The target was a bacterial methionine--tRNA ligase, possibly just one domain of it: MSDSETPAPESACEQIPAEAPPASPAKATITYDDFCKLDLRVGKIVEVADHPNADKLLVLQVDLGNEKRQLLAGIKQYYSHESLLGRNIIVVANLAPRKMRGLESQGMLIAASTDDEKSDVVILTTEKDTPPGATCS

The starting binder was a 117-residue nanobody: EVQLVESGGGLVQPGGSLRLSCAASGGDIFFSAMGWFRQAPGKEREFVAAISWMFDETAYADSVKGRFTISADNSKNTAYLQMNSLKPEDTAVYYCAKRGRRGWADWGQGTLVTVSS

Co-folded model of the target and the binder:
């Protein structure tokens, strides 16, 4: 019974009843083929800078072994530059590039948020020293 | 827990203007998309406009393009909807919402906009 939708960012296709106190639905089940569409790589942070136009963003240069990439990440309030430099991260390497407050981000790092208010944001890394560019599965 | 409060609604003549505000408390809207929706009597809630301040991206329903402008002031934790060239068809209760993990959430209680002569 979902019918014609207002043009909107991807969320407009979900119907929310007025005045109902609905629980947010869980994300849909995906197939293994869906998972295989992700290109997950180990990257190494080789440079950290503040974003000139966004107080909560860091600009990271990330070594993926065969290339270096610029990633933007909203983790400034949780991590110092020193704590990030040289650290391995997990990168979604096949996201389309996207501008964030005027600078391009060419992927994203993966992090865990401890709650919806983001009281803490914890970046994912490798347990052992791992070469930049290693694939994740 | 984020709470959204809309304000700025009222009675206006066709061709007039209003500016709606959506103030957020209990959470930061900096990293979230914010949206405006409306519901006219007897109709379903429909999308009006959305903004991501972080990505400098906006989206508008076709029925409001060129007349409405969505904006955000991150320092005030507030989103705005500037409504110009108002028509009687724009009469509705306007709601704001924050983009959550799986959809629009944290709906405000709404502000009534009436456009009539």
């Amino acid at each position: 019974m979902s019918d014609s939708e207002t043009p909107a960012p991807e969320s407009a296709c979900e119907q929310i009843p007025a005045e109902a106190p609905p629980a947010s639905p869980a994300k849909a089940t995906i197939t293994y083929d869906d998972f295989c569409k992700l290109d997950l790589r180990v990257g190494k942070i080789v440079e950290v800078a503040d974003h000139p136009n966004a107080d909560k963003l860091l600009v990271l240069q990330v070594d993926l072994g065969n290339e270096k990439r610029q990633l933007l990440a909203g983790i400034k309030q949780y991590y110092s530059h020193e704590s990030l430099l040289g650290r391995n991260i997990i990168v979604v390497a096949n996201l389309a590039p996207r501008k964030m407050r005027g600078l391009e981000s060419q992927g994203m790092l993966i992090a865990a948020s401890t709650d919806d208010e983001k009281s803490d944001v914890v970046i994912l890394t490798t347990e052992k020293d791992t070469p930049p560019g290693a694939t994740c599965s | 827990e984020v709470q959204l409060v809309e304000s700025g609604g009222g009675l206006v003549q066709p061709g007039g203007s209003l500016r709606l505000s959506c103030a957020a408390s209990g959470g930061d809207i900096f990293f979230s998309a914010m949206g405006w929706f409306r519901q006219a009597p007897g109709k379903e809630r429909e999308f009006v406009a959305a903004i991501s301040w972080m990505f400098d991206e906006t989206a508008y329903a076709d029925s409001v393009k060129g007349r409405f402008t969505i904006s955000a002031d991150n320092s005030k934790n507030t989103a705005y909807l500037q409504m110009n060239s108002l028509k009687p068809e724009d009469t509705a209760v306007y709601y704001c919402a924050k983009r959550g993990r799986r959809g629009w959430a944290d709906w405000g209680q709404g502000t009534l906009v009436t456009v009539s002569s």

The site combined a strand carrying the target's Arg98 and Met100 with loops around its Pro25, Lys56, Arg101 and Asp116. In the nanobody, numbered sequentially rather than by an antibody scheme, CDR1 lay against target Lys56, CDR2 met the stretch from target Arg98 to Arg101, and CDR3 reached target Ile16, Pro25 and Ala26. All structures were modelled, and each mutation's effect was inferred from those predictions rather than measured. Each mutant was compared with the baseline, the best design up to that point.

The first mutant changed Phe30 to Leu in CDR1 and Arg102 to Lys in CDR3, and was predicted to be harmful. Phe30 had rested on target Lys56, and Arg102 on target Pro25 and Ala26. Although both replacements were chemically conservative, the mutant could not be placed on the target with confidence, so there were no reliable new contacts to interpret. The starting design remained the baseline.

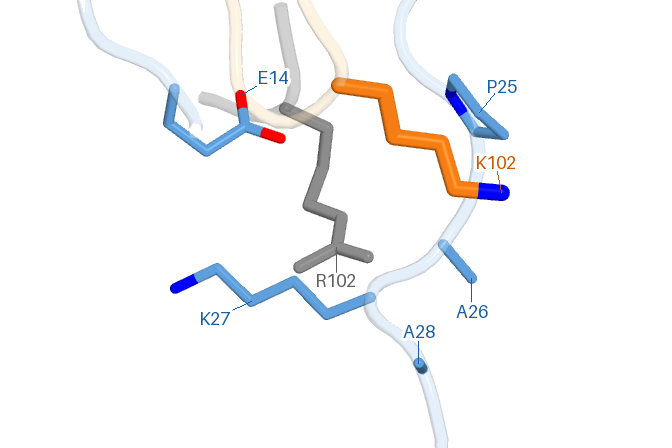
Arg102 to Lys near target Pro25 and Ala26, with the old side chain in gray, the new one in orange and target residues in blue. Each close-up shows one of several predicted models, with close polar atoms joined by dashes; the text follows the consensus of the predictions, so the two can differ.

Changing Asp56 to Glu in CDR2 and Asp106 to Phe in CDR3 was predicted to be helpful. Glu56 preserved the packing and salt bridge with target Arg101. Asp106 had lacked a stable contact, whereas Phe106 lay against target Asp116 as the binder shifted. Removing a negative charge near that acidic loop may have helped, as may the longer reach of Glu. Both mutations entered the baseline.

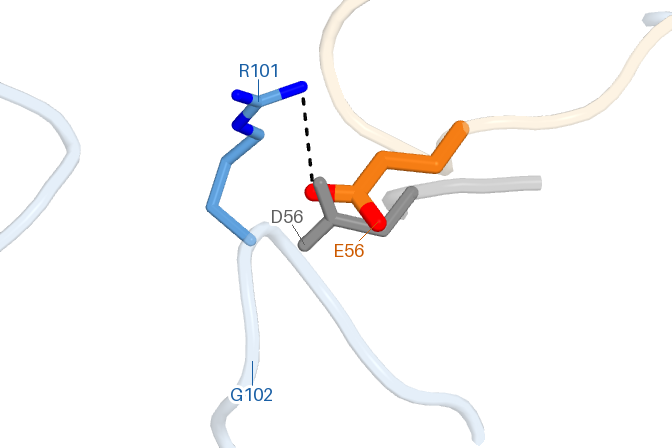
Asp56 to Glu beside target Arg101 and Gly102.

Ser52 to Asp in CDR2, together with Arg101 to His in CDR3, gave a mutant predicted to be harmful. Ser52 had grazed target Ile16, and the binder's Arg101 had formed a salt bridge with target Asp116; neither replacement found a lasting partner. The binder moved, bringing its Trp107 onto target Pro21 but drawing its Phe30 away from target Ala54 and Leu57. The lost ion pair or the weakened CDR1 packing could have been responsible.

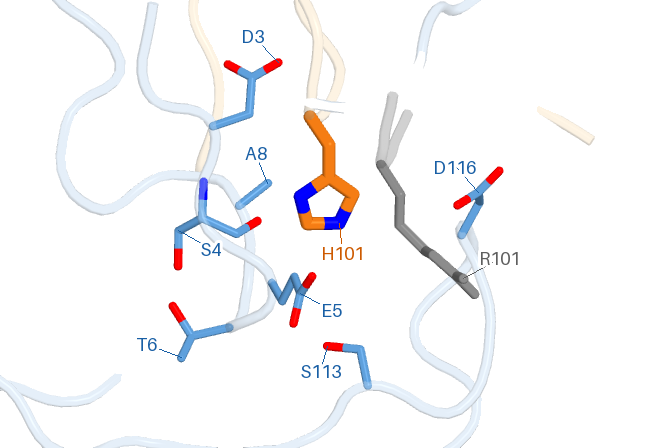
Arg101 to His, with target Ser113 and Asp116 among the residues drawn.

The next mutant combined Phe55 to Tyr in CDR2 with Arg101 to His and Arg102 to Tyr in CDR3, and the set was predicted to be helpful. Tyr55 kept the aromatic packing on target Arg98 and Met100. His101 gave up the salt bridge to target Asp116 and settled against target Lys27. Tyr102 lay on target Ser24 and Ala26, where Arg had packed on Pro25 and hydrogen-bonded to its backbone. In the altered pose, the binder's Phe31 also reached target Lys118.

All three mutations were carried forward, though none could be credited alone. Since His101 was tolerated here, Asp52 became the likelier culprit in the preceding mutant.

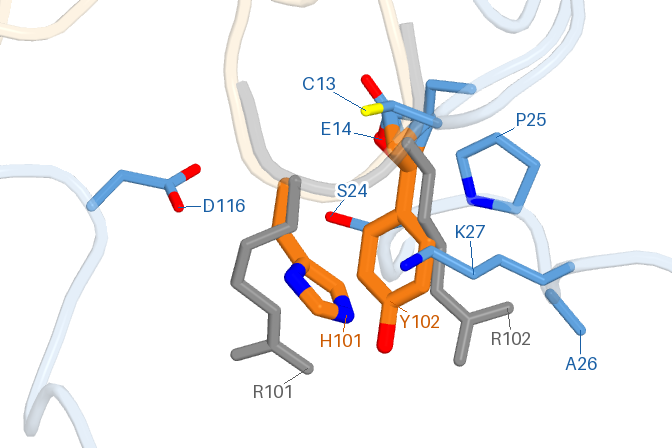
Arg102 to Tyr and Arg101 to His near target Ser24 to Lys27 and Asp116, with the old binder laid onto the new pose.

Three CDR3 mutations, Arg99 to Asn, Tyr102 to Phe and Gly103 to Ser, were together predicted to be harmful. Asn99 traded packing on target Glu10 for a hydrogen bond to the backbone of target Gln15. Phe102 slid from target Ser24 and Ala26 to Pro25 and Lys27, while Ser103 and the binder's Trp104 picked up target Pro21. With so much gained, the contacts did not explain the result, and the baseline stood.

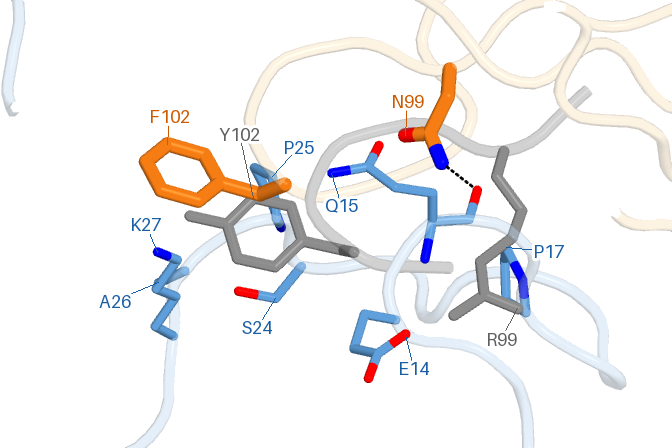
Tyr102 to Phe and Arg99 to Asn near target Gln15 and Ser24 to Lys27.

Tyr55 to Val, alone in CDR2, was predicted to be harmful. Val still touched target Arg98 but no longer reached Met100. Both Phe and Tyr had spanned the two, which suggested that this position needed a broad ring to cover those long side chains, something a short, branched residue could not do.

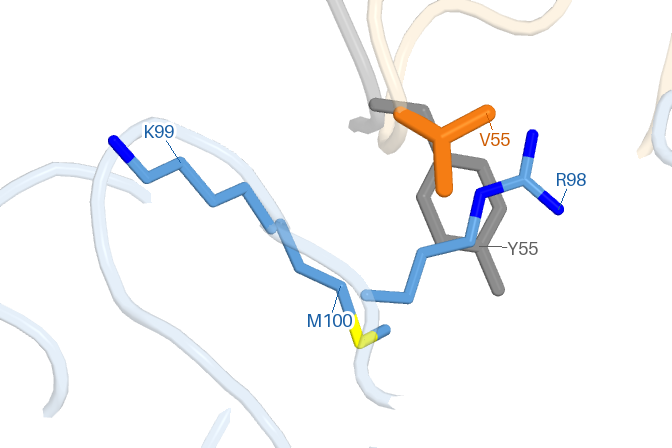
Tyr55 to Val against target Arg98, Lys99 and Met100.

The pairing of Phe30 to Gly in CDR1 with Phe106 to Val in CDR3 was also predicted to be harmful. Phe30 had covered target Ala54, Lys56 and Leu57, and Gly, having no side chain, left that patch bare. Val106 lost the contact with target Asp116. The binder's Asp28 gained some packing on target Lys56, apparently too little to make up for the missing rings.

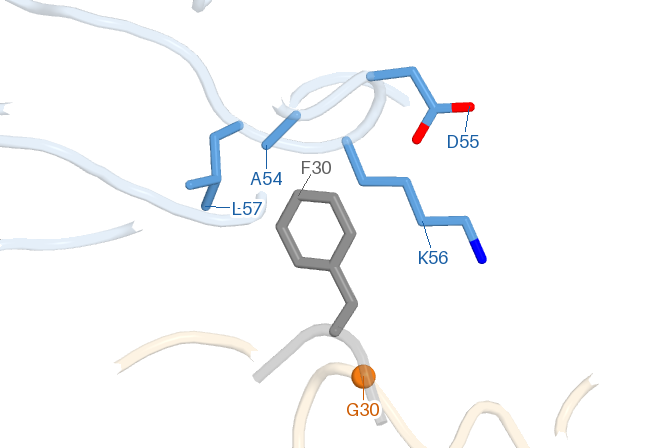
Phe30 to Gly beside target Ala54, Lys56 and Leu57.

Replacing two glycines, Gly26 to His in CDR1 and Gly103 to Arg in CDR3, was predicted to be harmful. His26 only brushed target Glu117, as Gly had. Arg103 made new contact with target Ser24 and Pro25, and the binder's Tyr102 hydrogen-bonded to target Lys27. However, the binder shifted, separating its Phe31 from target Lys118 and its Phe106 from target Asp116. The added bulk may have bought local contacts at the expense of the overall fit.

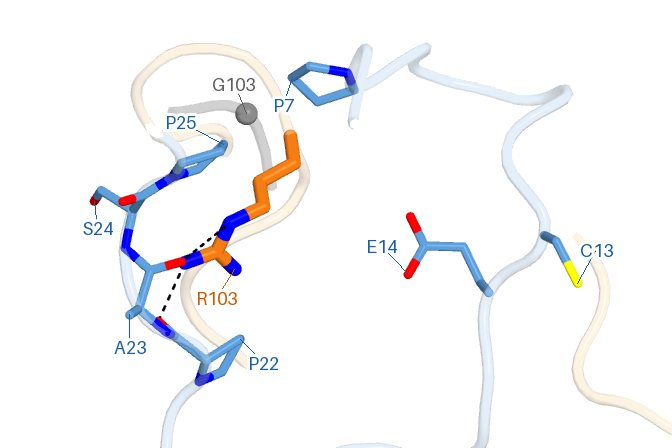
Gly103 to Arg near target Ser24 and Pro25.

On its own, Tyr102 to Gln in CDR3 was predicted to be harmful. Gln touched target Pro25 instead of Ser24 and Ala26, and a new hydrogen bond from the binder's His101 to target Asp116 did not rescue the mutant. The flat face of Tyr probably suited this run of small residues better than a flexible amide did.

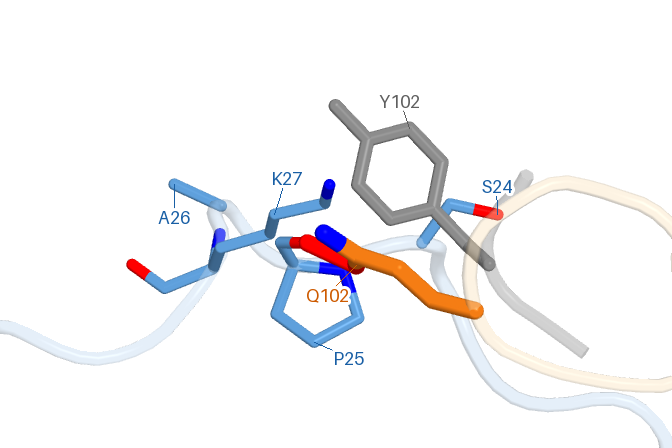
Tyr102 to Gln near target Ser24 to Lys27, with the old binder laid onto the new pose.

A mutant carrying His101 to Phe, Tyr102 to Lys and Ala105 to Asn, all in CDR3, was predicted to be harmful. Phe101 left target Lys27 for packing and a backbone hydrogen bond with target Asp116, to which Asn105, unlike Ala, also hydrogen-bonded. Lys102 moved from target Ser24 and Ala26 to Pro25, bonding to its backbone. Extra hydrogen bonds at an exposed surface can be worth little, because water already satisfies those groups, and here they may not have offset the loss of Tyr102.

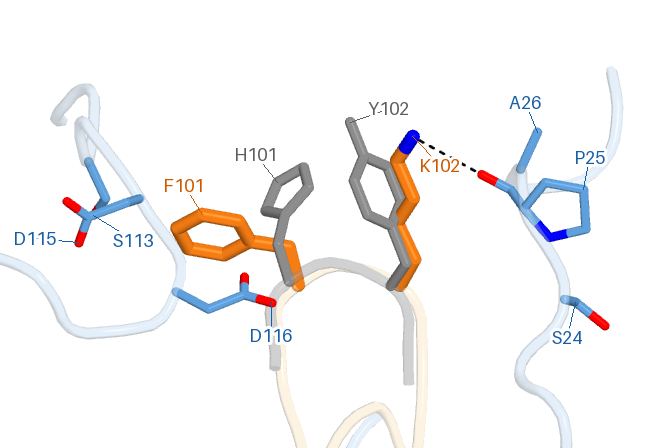
Tyr102 to Lys and His101 to Phe near target Pro25 and Asp116, with the old binder laid onto the new pose.

For Asp28 to Asn in CDR1 with Gly103 to Ser in CDR3, the predicted effect was harmful. Asn is about the size of Asp but uncharged, and the salt bridge to target Lys56 dwindled to a glancing contact. Ser103 gained packing on target Pro25. The lost charge pair was a plausible cause, although losing glycine's backbone freedom could also have mattered.

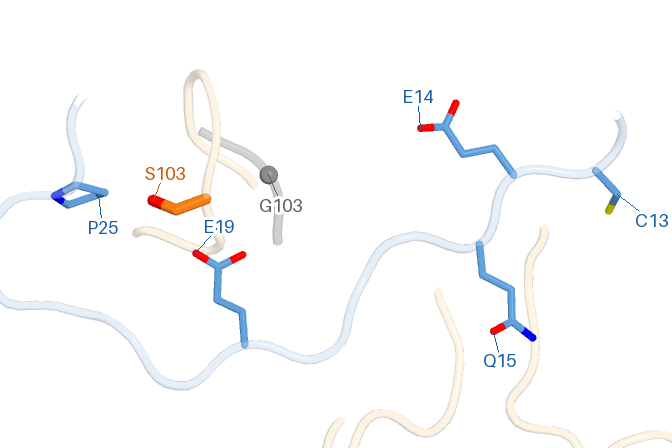
Gly103 to Ser near target Glu14 and Pro25.

Gly26 to Ile in CDR1, combined with Arg99 to Phe and Tyr102 to Asn in CDR3, was predicted to be harmful. Neither new hydrophobic residue found a steady partner, so the light touch on target Glu117 and the packing on target Glu10 disappeared. Asn102 lay along target Ser24, Pro25 and Ala26 and hydrogen-bonded to the Pro25 backbone. That was evidently not enough, perhaps because the mutant had also lost the Tyr ring and a positive charge near an acidic segment.

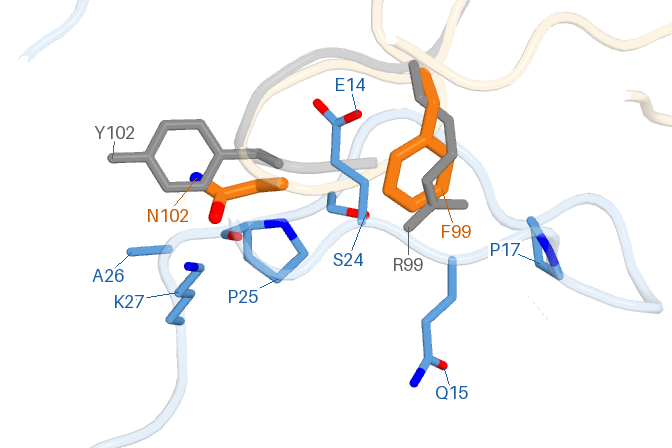
Tyr102 to Asn and Arg99 to Phe near target Gln15 and Ser24 to Lys27, with the old binder laid onto the new pose.

The single CDR3 mutation Gly100 to Leu was predicted to be harmful. Gly had just reached target Asp116, while Leu made no stable contact. As the binder moved, its Trp53 gained target Ala54, but its Phe31 lost target Lys118 and its Phe106 lost target Asp116. Glycine probably allowed a loop shape or a close approach that Leu could not.

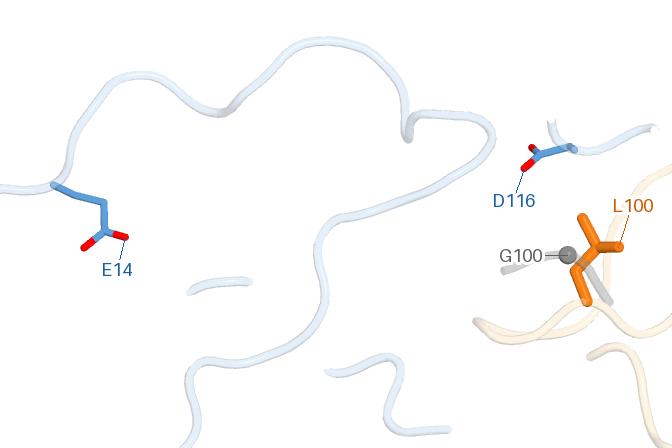
Gly100 to Leu with target Glu14 and Asp116.

Ala33 to Pro in CDR1 and Arg99 to Lys in CDR3 were jointly predicted to be helpful. Pro33 lightly touched target Gln15 and Ile16, where Ala had made no steady contact. Lys99 left target Glu10 to skim Gln15, Ile16 and Pro17, and the binder's Ser52 came to rest on target Ile16. These contacts were too faint to explain much, though proline may have steadied the end of CDR1. This mutant became the baseline.

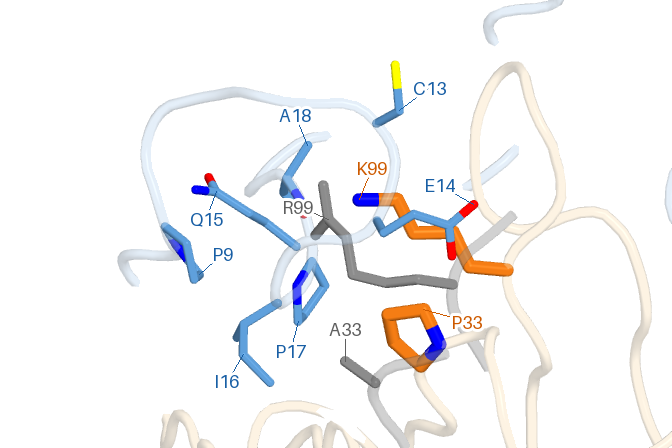
Arg99 to Lys and Ala33 to Pro near target Gln15, Ile16 and Pro17.

Changing Trp53 to Pro in CDR2 while reverting Lys99 to Arg in CDR3 was predicted to be harmful. Pro53 kept the backbone hydrogen bond to target Arg101 but lost the packing that the large indole ring had supplied. Arg99 retained only a faint touch on target Pro17. The binder's Phe30 moved from target Ala54 and Lys56 toward Arg101, and its Val2 left target Glu117. Trp53 may therefore have helped seat CDR1, although the reversion could have shared the blame.

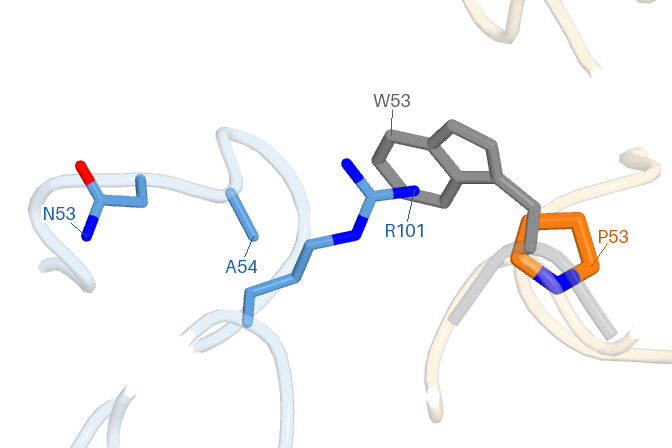
Trp53 to Pro near target Asn53, Ala54 and Arg101.

Phe106 to Met, alone in CDR3, was predicted to be helpful. Met gave up the packing on target Asp116, and the binder's Ser52 left target Ile16, but in the shifted pose the binder's Lys98 formed a salt bridge with target Glu117. The benefit thus seemed indirect, with a flexible side chain perhaps letting that charge pair form. It also hinted that removing Phe30 had been the costlier change in the earlier Gly30 and Val106 mutant. Met106 was kept.

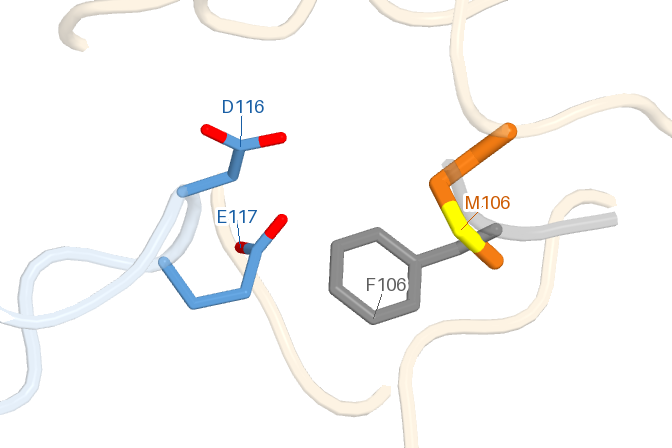
Phe106 to Met near target Asp116 and Glu117.

That mutant was the best design overall, with a confidently modelled interface that was predicted to be far better than the starting one. It carried Ala33 to Pro, Phe55 to Tyr, Asp56 to Glu, Arg99 to Lys, Arg101 to His, Arg102 to Tyr and Asp106 to Met: EVQLVESGGGLVQPGGSLRLSCAASGGDIFFSPMGWFRQAPGKEREFVAAISWMYEETAYADSVKGRFTISADNSKNTAYLQMNSLKPEDTAVYYCAKKGHYGWAMWGQGTLVTVSS

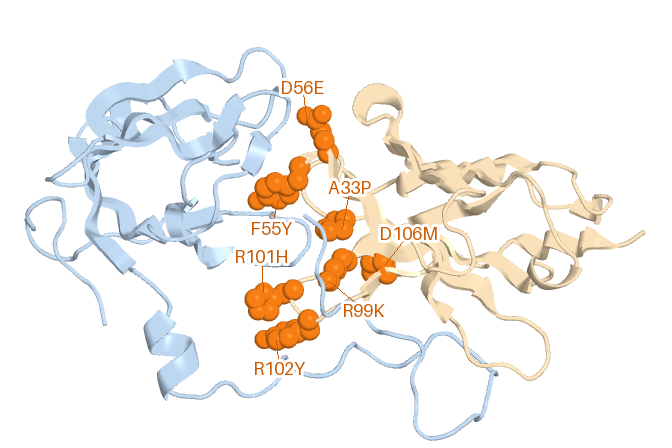
The final complex, with the target in pale blue, the binder in pale orange and side chains that differ from the start as orange spheres.

For this target, the predictions favored large hydrophobic side chains flanked by acidic ones in CDR1 and CDR2. The binder's Phe30 and Phe31 covered the region around target Lys56, while its Trp53, Met54 and Tyr55 covered target Ala54, Leu57, Arg98, Met100 and Arg101. Its Asp28, Glu56 and Glu57 paired with target Lys56, Arg101 and Arg98, respectively. Several of these residues were never varied alone, so their importance rested mainly on modelled contacts.

In CDR3, the predictions favored Tyr102 against target Ala26, Gly at position 100, and Met over Phe at 106, with the binder's Lys98 free to meet target Glu117. The clearest things to avoid were a small branched residue at binder position 55, bulk at 100 and a flexible amide in place of Tyr102. Combined mutations argued less directly against shrinking Phe30 or Trp53, neutralizing Asp28, or replacing Gly26 or Gly103. New hydrogen bonds seldom made up for lost aromatic packing.